# Mutating a minibinder against a translational machinery protein

The target is a translational machinery protein from Pseudomonadota.

Target sequence: MSVSHAVVWLDHQHAQILNPDAPEAPAVMLHAHAYQTRQHGSRVRTEHEFFGAVCDALSKAGEILVTGGHTAQADFRHYVGKHRAALAPQIAGWEILDRPTEAQLRVYAQHYFRRHDRMTGDTPLR

Starting binder: SSDPMAAILALAHEAQQIFKKTGDYDRAAAYIRQNASKEDLDIVLRIFKILADDERERQRERARQ

The two are predicted to dock like this:
Amino acid sequence: MSVSHAVVWLDHQHAQILNPDAPEAPAVMLHAHAYQTRQHGSRVRTEHEFFGAVCDALSKAGEILVTGGHTAQADFRHYVGKHRAALAPQIAGWEILDRPTEAQLRVYAQHYFRRHDRMTGDTPLR
Amino acid sequence: SSDPMAAILALAHEAQQIFKKTGDYDRAAAYIRQNASKEDLDIVLRIFKILADDERERQRERARQ
């Protein structure tokens, strides 16, 4: 049985989440446009709700690849360490990517996990 | 295959499609309750709530154009 994989591409307003090894499983796109941003102007509270949703969507993966820009990744890493520490061991890596399409993200993650699994000995047994 | 990540994404996506077509949150949530395992139910409902909020916001922005 292979380890369950997930990849996310994120910035502060969008997250695209998918399983790179299950083409029948659709990608999910989350947005950070919560009603509190319009009513209160608080980006920090909206950001925490957004990152929390991202963590929920990733929570069942055994290995996670986080992609996105430097600043968004740093803020997400801080959120995980402070609020979702149990997720941190599931994160296999952090990679910089600039706004990939869904197809590009899937191919990137497939390549990443094939290399990562070979190096760590997580090769599927069939 | 019992890929747990694939299962929760598929359920959340299908509920999102039901909500997009019908505008009926309770119908989409009922789909999740009928098809999710006990272990996955709460997490899929949390994901779906955000997807539904996103869809409402998207529809509101389109109405302004």

Every structure and binding verdict here comes from a computed prediction, not a measurement.

## L9P

L9, in the binder's first helix, rests against target L18 and V28. Changing it to proline is predicted to weaken binding. The variant has no reliable pose, but the likely costs are a lost hydrophobic contact and a distorted helix. The starting design remains the running best.

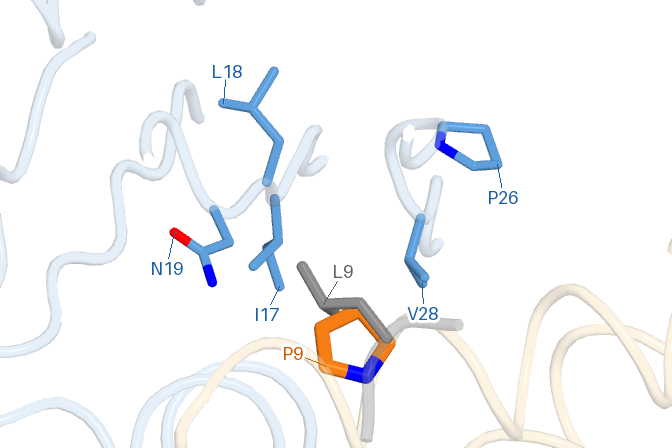
Binder L9P near target L18 and V28, with the old side chain gray, the new one orange and target residues blue. Throughout, dashed lines are the polar contacts of just the one model drawn; only those that persist from model to model count as bonds in the text.

## L51T

In the binder's third helix, L51 touches target V28 and L30. The computed verdict on threonine here: binding worsens. The binder cannot be placed with confidence. Threonine is shorter and more polar, so it probably covers this greasy patch poorly.

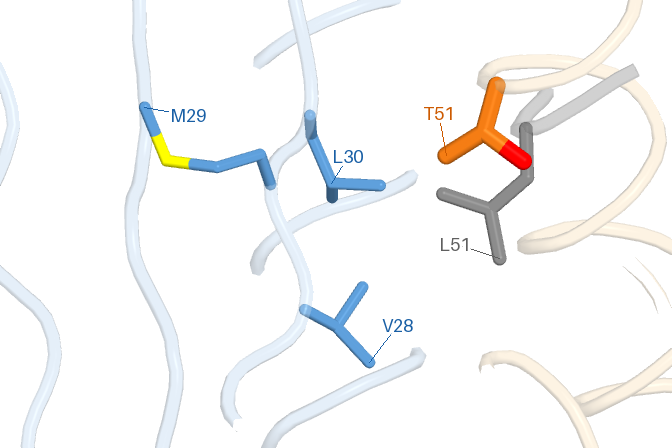
Binder L51T beside target V28, M29 and L30.

## P4Q

Binder P4 begins the first helix, against target S4. With glutamine there, the variant is predicted to bind less strongly than the running best. Its pose is uncertain, leaving no contacts to interpret. Proline's rigid ring may help set up the start of the helix.

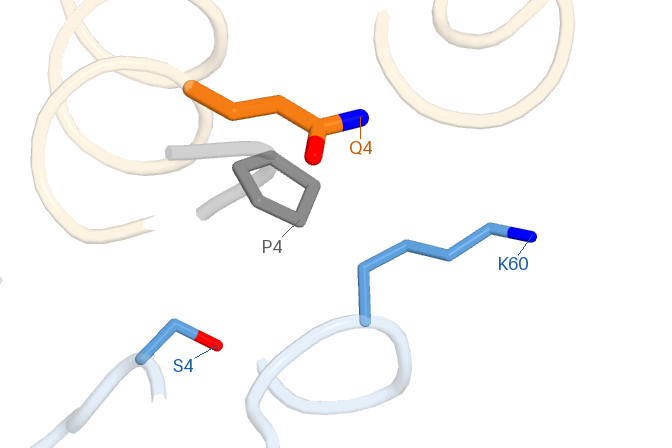
Binder P4Q with target S4 and K60.

## E57W

Binder E57, in the third helix, has no steady partner on the target. With tryptophan in its place, modelled binding ends up about as before. W57 reaches target H33, but the added contact brings no clear benefit, and the mutation is not kept.

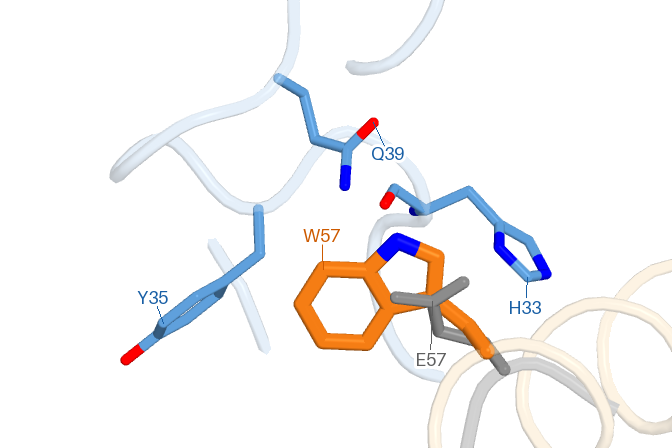
Binder E57W near target H33, Y35 and Q39.

## M5F and I47V

Binder M5, in the first helix, sits among target A6, N19, A57 and L58, while I47, in the third, touches target A57. If they become phenylalanine and valine, the binder is expected to bind much more strongly.

F5 keeps methionine's partners and adds target I17, L18, K60 and A61, while V47 lies against target D56 and A57. The broad, rigid ring plausibly fills this largely hydrophobic pocket better, though neither mutation is tested alone. Both carry forward in the new running best.

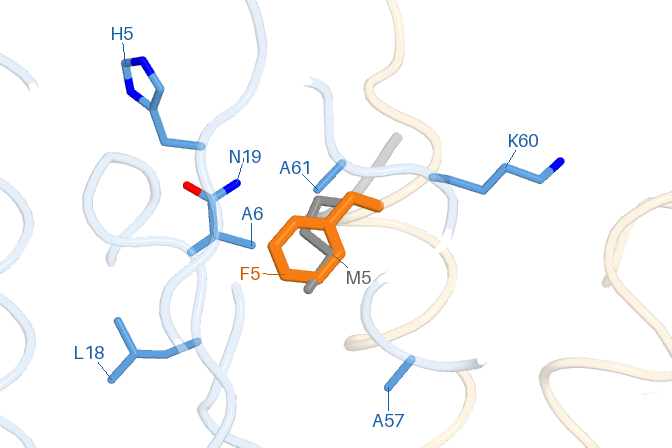
Binder M5F among target A6, L18, N19, A57, K60 and A61.

## F5K and R46Q

Lysine replaces the binder's pocket-filling F5, and glutamine replaces R46, a third-helix residue salt-bridged to target D56. The predicted verdict: far worse binding. No dependable pose emerges. Putting a charge in a hydrophobic pocket and removing a salt bridge could both contribute.

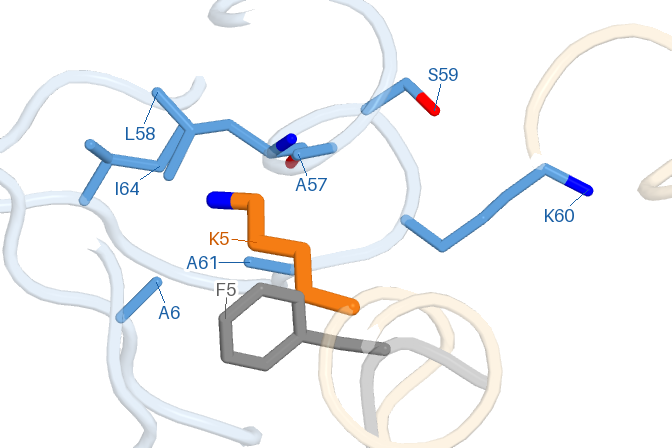
Binder F5K, with the variant laid onto the earlier design's pose, near target A6, A57, L58 and A61.

## L51E and E57K

Binder L51 covers target V28 and L30, while binder E57 only grazes target H33. With glutamate at 51 and lysine at 57, predicted binding falls far below that of the running best.

E51 keeps target L30 and hydrogen-bonds to H31, but loses V28. K57 touches target H33, and binder D54 loses its hydrogen bond to target H31. As with threonine, a polar residue at 51 seems a poor substitute for leucine, although E57K may share the blame.

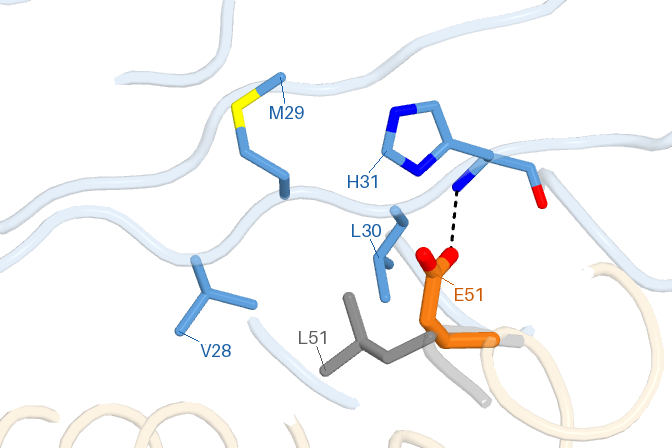
Binder L51E beside target V28, L30 and H31.

## L9S and R60L

Binder L9 contacts target L18 and V28, and binder R60, in the third helix, sits near the similarly charged target R38. With serine and leucine in their respective places, modelled binding ends up much worse. The pose is unresolved. Losing the hydrophobic side chain at 9 may outweigh any relief from charge repulsion, but the effects cannot be separated.

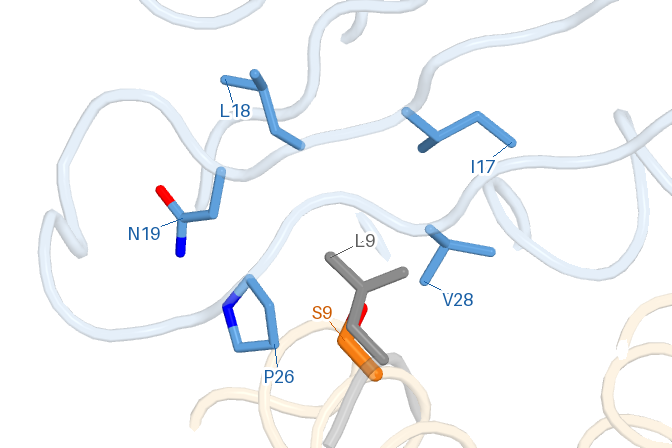
Binder L9S near target I17, L18 and V28.

## I43V and E57D

In the binder's third helix, I43 leans on target D56 and E57 brushes target H33. Shortening them to valine and aspartate is predicted to weaken binding. V43 still touches target D56, and D57 now meets target Y35. These contacts do not explain the decline.

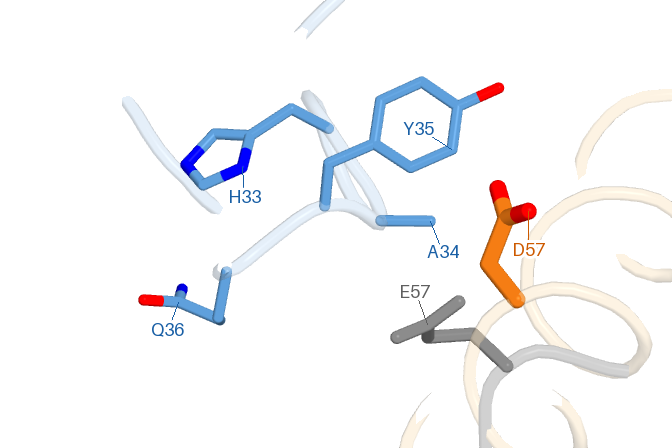
Binder E57D near target H33 and Y35.

## I50Y

Binder I50, in the third helix, touches target L30, R45, E49 and A53. The computed verdict on tyrosine: binding improves.

Y50 lies against target L30, H31, H33, F50 and A53, and makes hydrogen bonds involving backbone atoms with H31 and H33. Tyrosine probably suits this mixed surface by offering both a ring for the hydrophobic part and a hydroxyl for the polar edge. I50Y joins the running best.

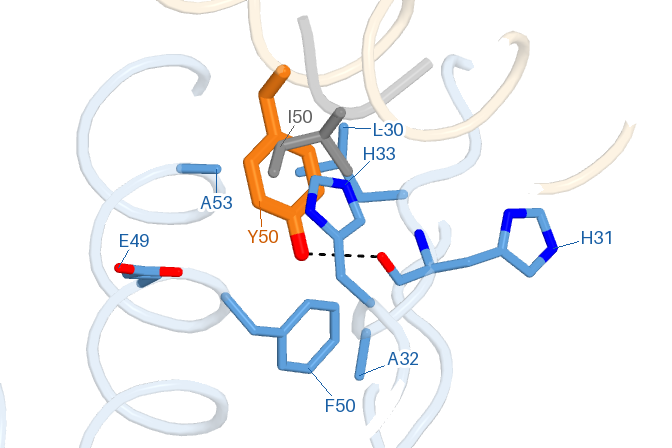
Binder I50Y among target L30, H31, H33, F50 and A53.

## D3L and Y50F

Binder D3, in the opening loop, skims target S4 and N19, while binder Y50 hydrogen-bonds with target H31 and H33. With leucine at 3 and phenylalanine at 50, the variant is predicted to bind less strongly than the running best.

L3 finds no steady partner. The new ring still touches target L30, H31, F50 and A53, but trades tyrosine's hydrogen bonds for a backbone one with target R45. Binder D54 also loses its bond to target H31. The missing hydroxyl is a likely cause, though D3L may contribute.

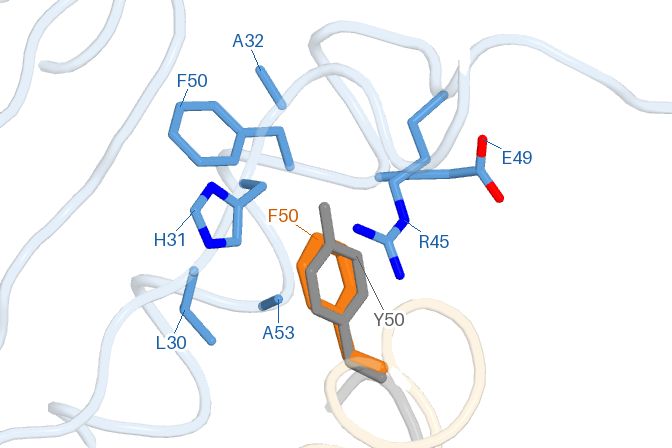
Binder Y50F among target L30, H31, R45, F50 and A53.

## P4I

In the running best, binder P4 rests on target K60. With isoleucine there, modelled binding ends up worse. I4 still touches K60, and binder D3 gains a hydrogen bond to target N19, so the contacts offer no explanation. Together with P4Q, this suggests that proline matters for its backbone shape.

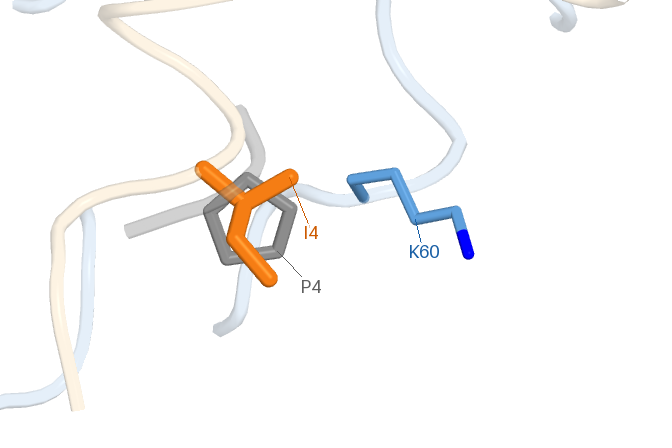
Binder P4I beside target K60.

## D40K and D54S

In the binder's third helix, D40 forms a salt bridge with target K60, while D54 hydrogen-bonds to target H31 and touches H33. If they become lysine and serine, the binder is expected to bind about as strongly.

K40 has no lasting contact, and S54 hydrogen-bonds to target H33. The salt bridge may be worth little, or the two changes may offset each other. Neither is kept.

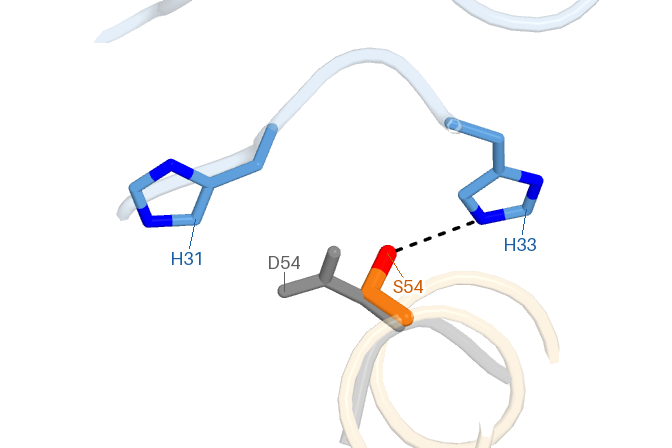
Binder D54S with target H31 and H33.

## D3Q

Binder D3 makes only glancing contact with target S4 and N19. The predicted verdict on glutamine: binding holds roughly steady. Q3 touches and hydrogen-bonds to target S4, but a bond from a loop may gain little over one to water. The running best keeps D3.

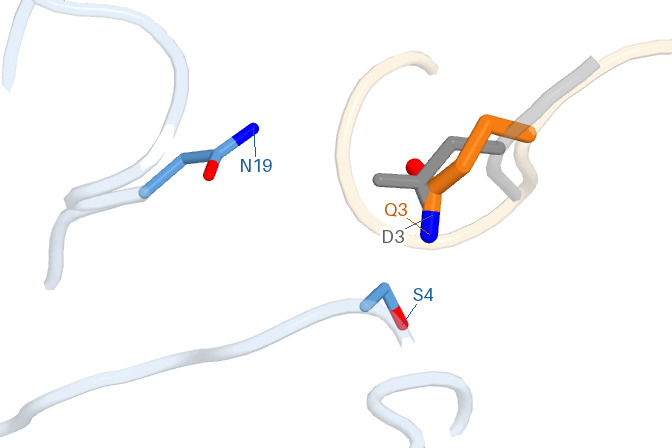
Binder D3Q near target S4 and N19.

## F5H and D53E

Binder F5 nestles among target A6, I17, L18, N19, L58 and A61, while binder D53, in the third helix, just reaches target H33. With histidine at 5 and glutamate at 53, predicted binding roughly matches the running best.

The histidine retains target A6, N19, L58 and A61 and hydrogen-bonds to the backbone of target A57. E53 settles against target H33. A flat ring with a polar bond may compensate for reduced hydrophobic contact, or E53 may mask a loss. The running best is unchanged.

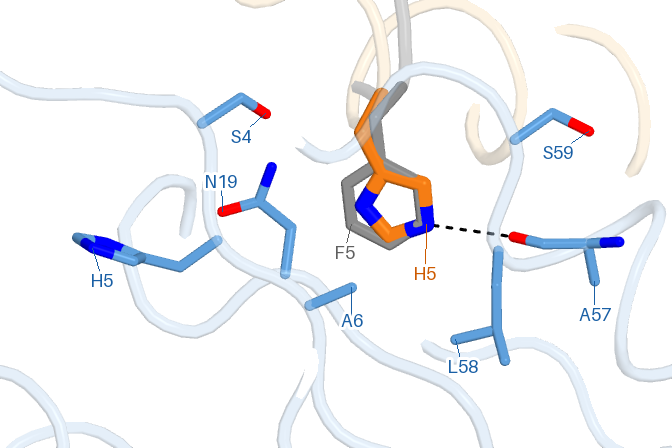
Binder F5H among target A6, N19, A57 and L58.

## F5S and H13Y

Binder F5 occupies the pocket around target A6 and L58, and H13, further along the same helix, touches target P26. With serine at 5 and tyrosine at 13, modelled binding ends up far worse. Y13 still meets P26, but S5 has no steady contact. The emptied pocket is the likelier cause, though this pair does not isolate it.

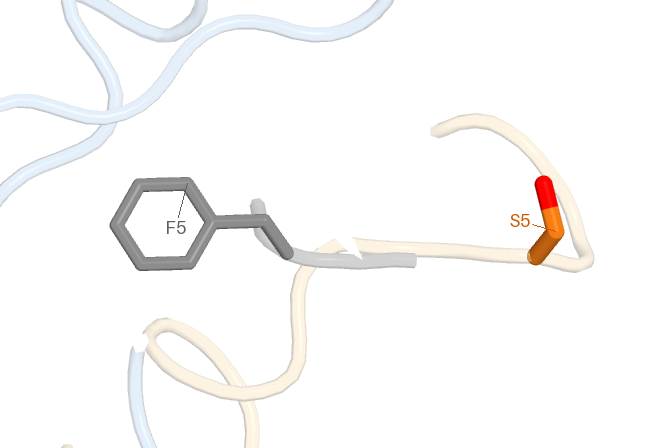
Binder F5S, with the old binder laid onto the new pose and no target residue close enough to draw.

## L9E

Binder L9 lies against target I17, L18 and V28. Swapping it for glutamate is predicted to weaken binding. The binder adopts a different pose, in which E9 touches target V107 and hydrogen-bonds to target H111. The original hydrophobic patch probably accommodates a charge poorly, and the mutation is dropped.

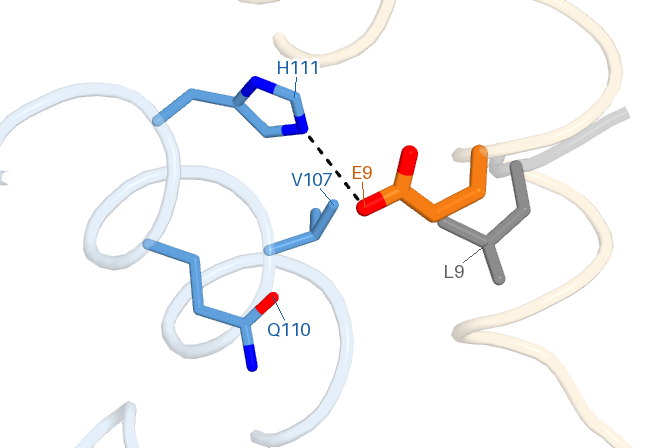
Binder L9E, with the old binder laid onto the new pose, near target V107, Q110 and H111.

## The resulting design

The best design overall carries M5F, I47V and I50Y. It has a confidently modelled interface and is predicted to bind far better than the starting binder.

Final sequence: SSDPFAAILALAHEAQQIFKKTGDYDRAAAYIRQNASKEDLDIVLRVFKYLADDERERQRERARQ

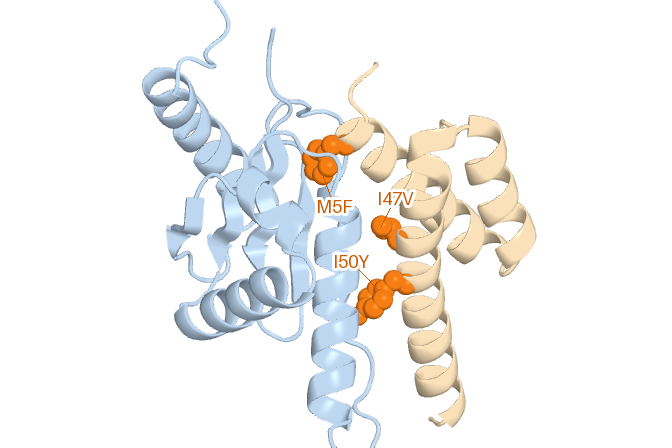
The whole final complex, with the target pale blue, the binder pale orange and side chains that differ from the start as orange spheres.

## What this target wants

The predictions favor a largely hydrophobic face built from the binder's first and third helices. Position 5 does best with a flat ring in the pocket around target A6, L58 and A61: phenylalanine alongside V47, or histidine when D53E is also present. Leucines at binder 9 and 51 suit the patch formed by target L18, V28 and L30. At binder 50, tyrosine combines ring packing with a hydrogen bond to the backbone of target H31, and proline is preferred at binder 4.

Binder D40 and R46 pair with target K60 and D56, though neither salt bridge is tested alone, and the first can be lost alongside D54S with little predicted change. Extra contacts from binder positions 3 and 57 bring no clear gain.

The predictions argue against serine or lysine at binder 5, against proline at 9, and against small polar or acidic side chains at 9 and 51. At those two leucine sites, new hydrogen bonds do not appear to repay the loss of hydrophobic contact.